Designing an antibody Fv against a bacterial ferredoxin

A glutamine is the most distinctive residue of this site on bacterial ferredoxin, a small iron-sulfur electron carrier. It sits in a helix and hydrogen bonds to the backbone of the starting antibody's CDR-L3.

Target sequence: MRVEADQPKCVASGQCVLAAPDVFDQDDDGIVVVLDDHPEESMHDDVREAAAICPAAAIRLADK

Starting Fv: VH: QVQLVQSGAEVKKPGASVKVSCKASGYTFTSYHINWMRQAPGQGLEWMGWILPSNGYTTYADKFQGRVTFTLDTSISTAYMELSRLRSDDTAVYYCARRPIGGKYIGLDKWGQGTLVTVSS VL: DVVMTQSPLSLPVTLGQPASISCRSSQSIQLTTGYSFLHWYLQKPGQSPQLLIYLASNRYWGVPDRFSGSGSGTDFTLKISRVEAEDVGVYYCMQNYQMTGTFGQGTKLEIK

The structures and the effects on binding all come from a structure prediction model, so take them as plausible estimates, since nothing here was measured. Numbering runs sequentially along each chain and follows no antibody scheme. Binder residues carry VH or VL, and residues without a chain label are the target's.

At the start, that glutamine, Q15, lies between the two domains' patches of contact. VL covers L18, A19, E49 and I53, while VH gathers around V11 and extends CDR-H3 toward Q26 and D29. Each round is compared with the parent sequence, meaning the best design up to that point.

1. VL L31N/M99N is predicted to bind much more weakly than the parent sequence. VL L31 in CDR-L1 normally rests against L18, A19, E49 and I53, and VL M99 in CDR-L3 lies across S13, Q15 and P55. The variant cannot be placed reliably on the target, so its contacts are unknown. Short polar amides are probably poor substitutes for these greasy side chains, though the blame cannot be divided between them.

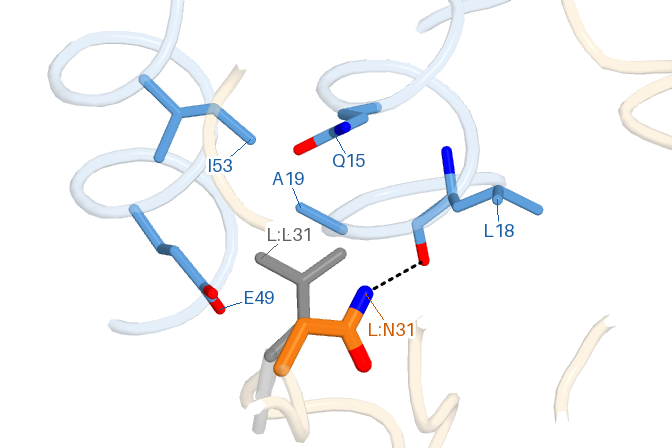
VL L31N beside Q15, L18, A19, E49 and I53, with the old side chain gray, the new one orange and target residues blue. These views use one predicted model apiece and draw its polar contacts as dashes; the text counts only contacts that most of the models share.

2. VL N96G/M99H also makes a far poorer predicted binder. In the parent sequence, the backbone of VL N96 hydrogen bonds to Q15, which VL M99 touches as well. No trustworthy arrangement emerges for the variant. Glycine may loosen CDR-L3, a rigid histidine ring may not fit where methionine does, or both.

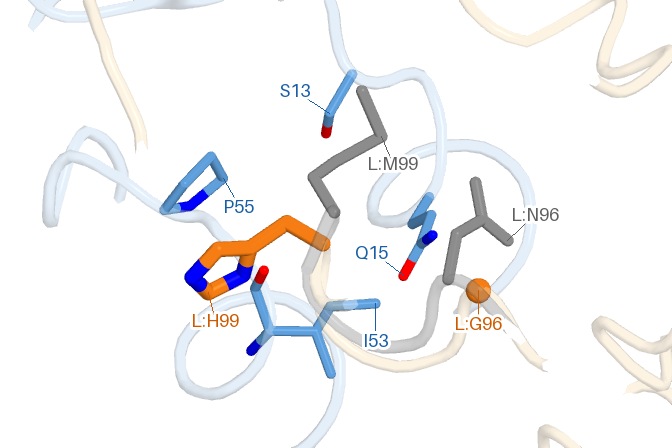
VL N96G/M99H with target residues S13, Q15, I53 and P55.

3. VL M99T, on its own, is predicted to impair binding severely. Again the complex is too uncertain to read, but this time the loss traces to one position. Threonine is short and branched, and presumably cannot span S13, Q15 and P55. A need for a long, flexible, nonpolar side chain would also fit the asparagine and histidine variants.

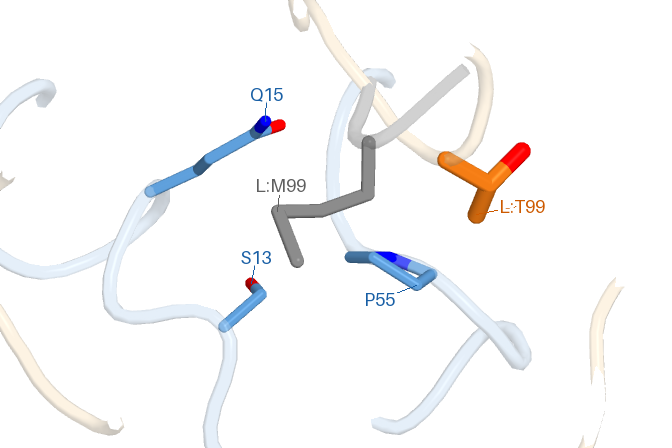
VL M99T near target residues S13, Q15 and P55.

4. With VL Q98F, the Fv is predicted to bind more weakly. VL Q98 in CDR-L3 bonds to Q15 through its backbone, hydrogen bonds to the backbone of A52 and leans on I53. Phenylalanine has no side-chain donor for A52, and its ring may be awkward here. That remains an inference, because the variant has no dependable bound structure.

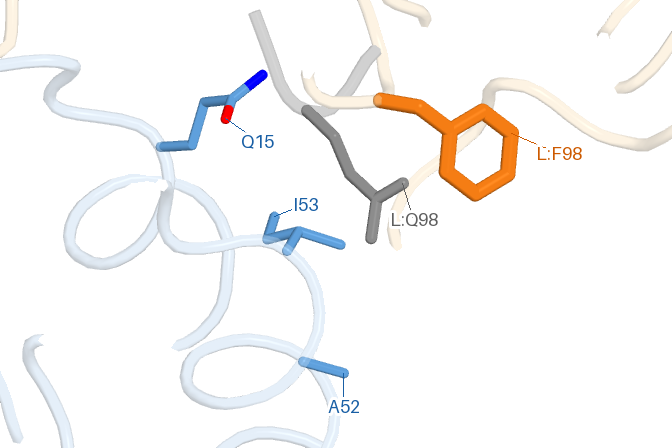
VL Q98F with Q15, A52 and I53 of the target.

5. VH Y105L leaves predicted binding about the same. The CDR-H3 tyrosine lies against G14 and L18, whereas leucine makes no lasting contact. VL Q98 and VL M99 also lose their contacts with Q15, but VH I106 now reaches L18, which may compensate. The parent sequence keeps its tyrosine.

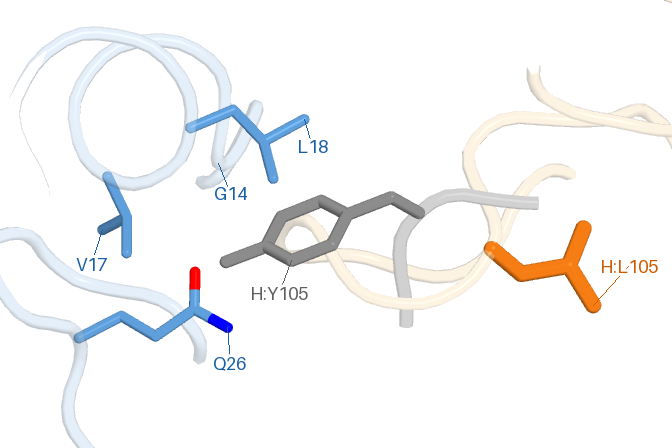
VH Y105L alongside target residues G14, V17, L18 and Q26.

6. VH H33V together with VL Y97D is predicted to bind far more weakly. VH H33 in CDR-H1 hydrogen bonds to the backbone of V11, and VL Y97 in CDR-L3 covers I53. Where the variant would sit is unclear. Valine cannot supply that bond, and aspartate would bring a charge to a hydrophobic residue, so either change could be responsible.

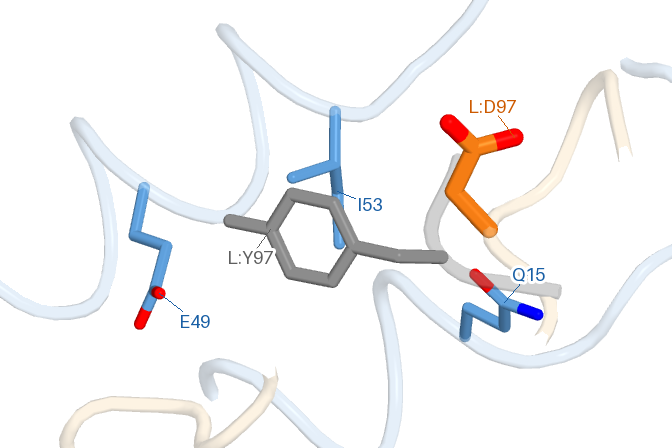
VL Y97D with target residues Q15, E49 and I53.

7. VH G103A makes little difference to predicted binding and is not kept. This CDR-H3 position retains its backbone hydrogen bond to Q26, and the alanine adds contact with G14, V17 and L18. There seems to be room for a methyl group, but the extra contact brings no evident benefit.

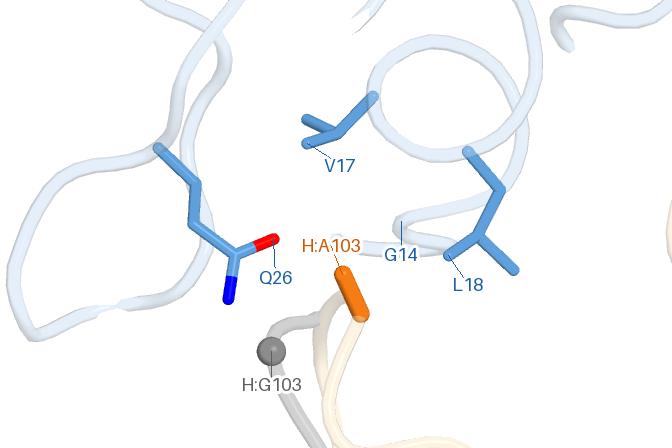
VH G103A among target residues G14, V17, L18 and Q26.

8. VL N96T is predicted to bind about as well as the parent sequence, which stays as it is. Threonine makes the same hydrogen bond to Q15 as asparagine. The bond comes from the binder's main chain, which probably explains why this swap is tolerated.

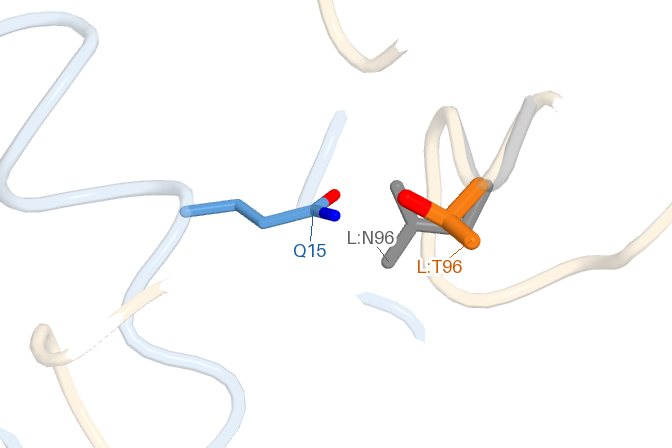
VL N96T next to the target's Q15.

9. VH G102R is predicted to improve binding and is carried forward. The CDR-H3 glycine makes a backbone-to-backbone hydrogen bond with A12. Arginine gives that up and stretches along Q26, D27 and D28, bonding to the backbone of Q26 and D27 and forming a salt bridge with D28. Nearby, VH I101 gains a backbone bond to Q26 and contact with G30, and VH H33 meets A12, while VH Y57 leaves A56 and VL M99 no longer lies against Q15. A long, positively charged side chain is a natural match for this acidic stretch and is the likely source of the gain.

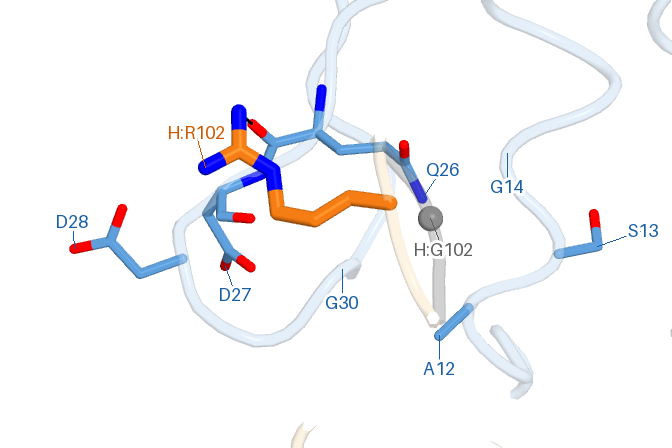
VH G102R with target residues A12, Q26, D27, D28 and G30.

10. Predicted binding is essentially unchanged by VL T33S, and the threonine stays. Serine preserves this CDR-L1 position's hydrogen bond to the backbone of L18 but loses contact with A19. The missing methyl group apparently contributes little.

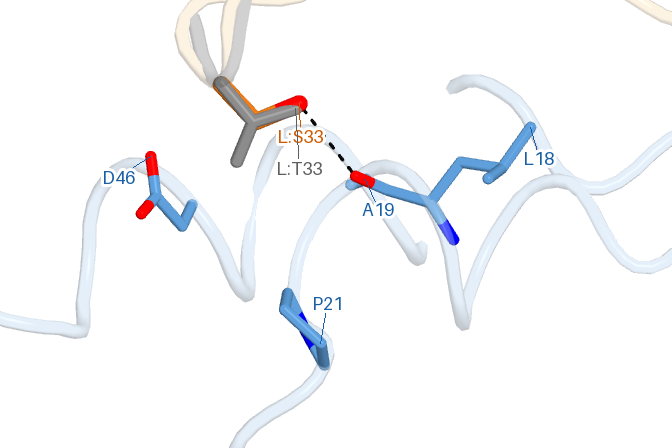
VL T33S near target residues L18, A19, P21 and D46.

11. VH K104Q with VL Q98R gives a better predicted binder, and both changes enter the parent sequence. VH K104 in CDR-H3 touches L18, whereas glutamine has no settled contact, and its neighbor VH Y105 now lies against G14 and L18 and hydrogen bonds to Q26. VL R98 keeps the contacts of VL Q98 with Q15, A52 and I53. Unlike the phenylalanine of round 4, arginine is flexible and can donate hydrogen bonds. The gain might come from better seating of VH Y105 or from placing a positive charge differently against an acidic target, and neither change can be credited alone.

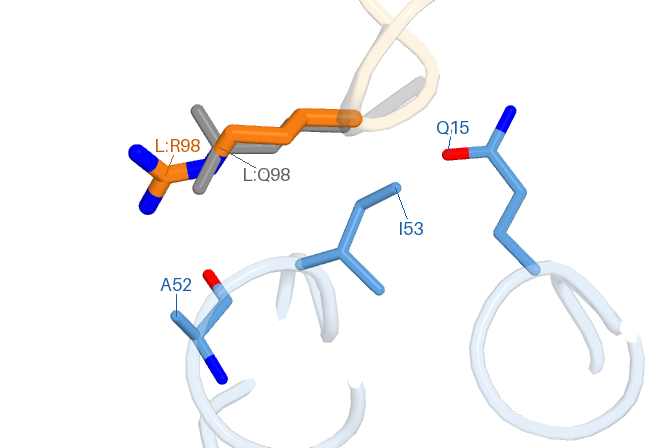
VL Q98R beside target residues Q15, A52 and I53.

12. VL L55K is predicted to impair binding. This CDR-L2 leucine has no consistent contact with the target, and lysine only grazes L18. A backbone hydrogen bond from VL M99 to Q15, present in the current parent sequence, is lost. The contacts do not explain the result well, although the leucine may help support neighboring loops.

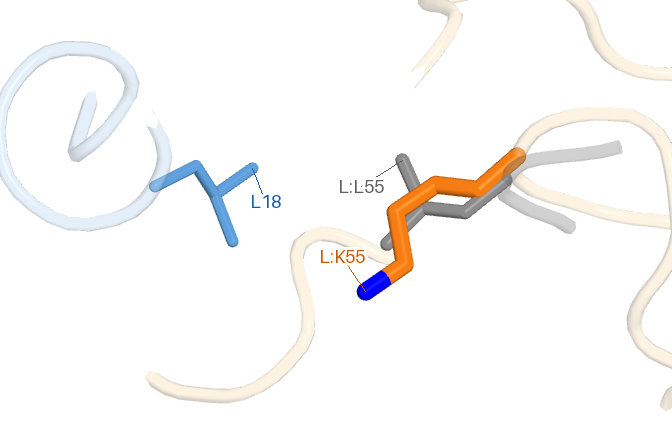
VL L55K and the target's L18.

13. VH Y105I yields a poorer predicted binder. Isoleucine gives up the tyrosine's contacts with G14, L18 and Q26, including the hydrogen bond to Q26, and the bond from VL M99 to Q15 goes too. Leucine is tolerated here in round 5, but in that parent sequence the tyrosine has no bond to Q26. The tyrosine may now matter more, or isoleucine's branching near the backbone may suit the loop less well.

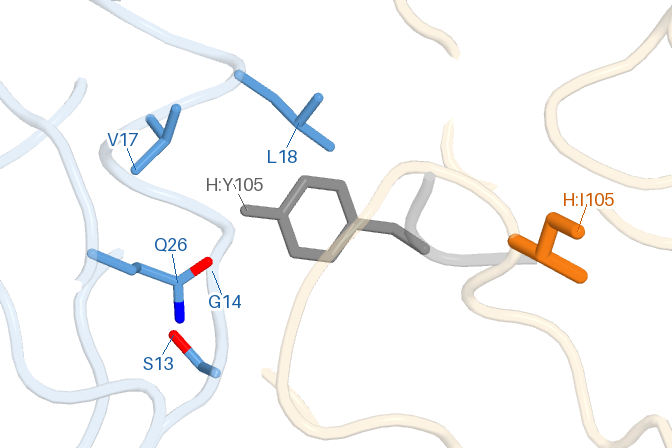
VH Y105I with target residues S13, G14, V17, L18 and Q26.

14. VL F37Y is predicted to bind much more weakly. The CDR-L1 phenylalanine nestles among Q15, L18 and I53, and with tyrosine there is no convincing placement on the target. Only a hydroxyl is added, which suggests a snug spot with no room or no partner for a polar group.

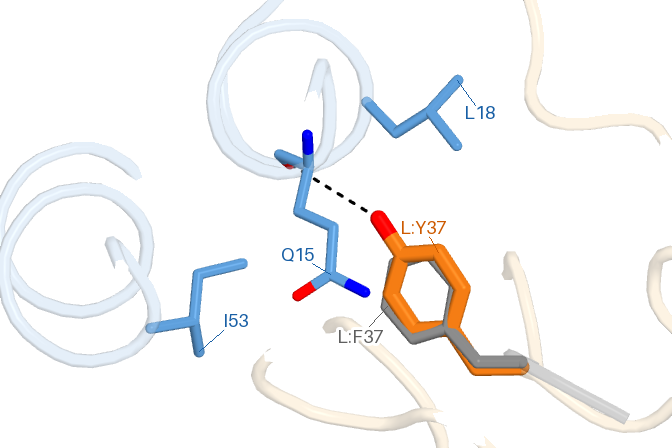
VL F37Y among Q15, L18 and I53 of the target.

15. Combining VH W50Q with VL L31I is predicted to impair binding greatly. VH W50 in CDR-H2 sits against V11, a contact that glutamine does not maintain. VL I31 still meets L18, A19 and E49 but misses I53. The interface also shifts: VH H33 and VH L52 make new contacts with A12 as VH I101 leaves it, VH Y105 touches Q15 but loses its bond to Q26, and VL M99 loses its bond to Q15. Reduced hydrophobic cover of V11 and I53 is a plausible cause, with each change's share unknown.

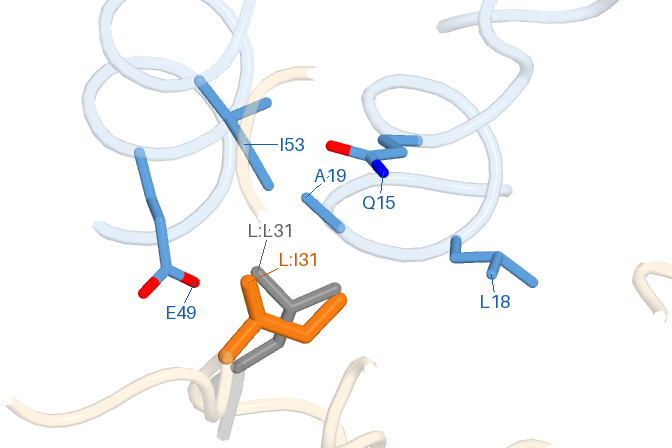
VL L31I with target residues Q15, L18, A19, E49 and I53.

16. With VL T32R, the Fv is predicted to bind more tightly, and the change is kept. The CDR-L1 threonine hydrogen bonds to E49 through both backbone and side chain. Arginine retains the backbone bond, runs along D45 and E49, and forms a salt bridge with D46. VL R98 also gains a bond to the backbone of C54. As in round 9, the likely benefit is a positive charge reaching acidic residues at the edge of the site.

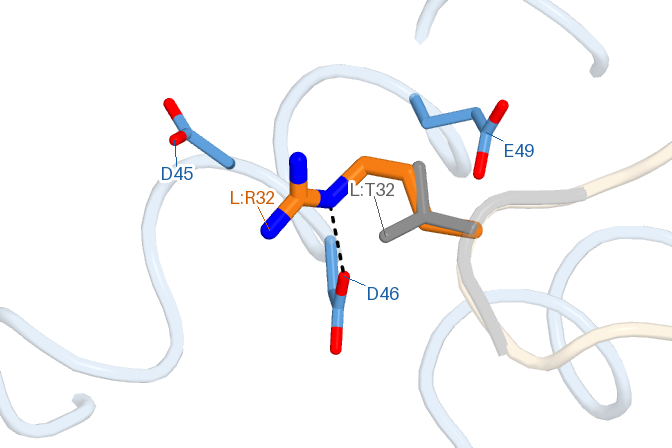
VL T32R beside target residues D45, D46 and E49.

The best design overall carries VH G102R/K104Q and VL T32R/Q98R. It is predicted to bind much more tightly than the starting Fv, with moderate confidence in the modelled interface.

Final Fv: VH: QVQLVQSGAEVKKPGASVKVSCKASGYTFTSYHINWMRQAPGQGLEWMGWILPSNGYTTYADKFQGRVTFTLDTSISTAYMELSRLRSDDTAVYYCARRPIRGQYIGLDKWGQGTLVTVSS VL: DVVMTQSPLSLPVTLGQPASISCRSSQSIQLRTGYSFLHWYLQKPGQSPQLLIYLASNRYWGVPDRFSGSGSGTDFTLKISRVEAEDVGVYYCMQNYRMTGTFGQGTKLEIK

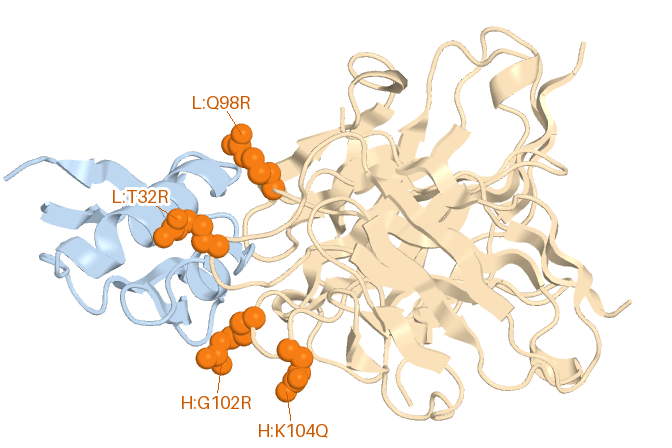
The whole final complex, with the target pale blue, the binder pale orange and the side chains that differ from the start as orange spheres.

For this target, the predictions favor a closely fitted nonpolar center. Around Q15, L18, I53 and P55, that means phenylalanine at VL 37 and methionine at VL 99, each supported by a single change. Leucine at VL 31, tyrosine at VL 97, and tryptophan at VH 50 and histidine at VH 33 beside V11 also look worth keeping, although their evidence comes only from paired changes. CDR-L3 should present its backbone to Q15, with a flexible hydrogen-bond donor at VL 98 for A52, and tyrosine at VH 105 is favored where it can reach both L18 and Q26.

At the edges, the predictions favor arginine at VH 102 for D28 and at VL 32 for D46. Small changes at VH 103, VL 33 and VL 96 can be tolerated without predicted gain. Avoid shorter or polar side chains in the nonpolar center, even an added hydroxyl at VL 37, as well as phenylalanine at VL 98 and positive charge that finds no acidic partner, as at VL 55.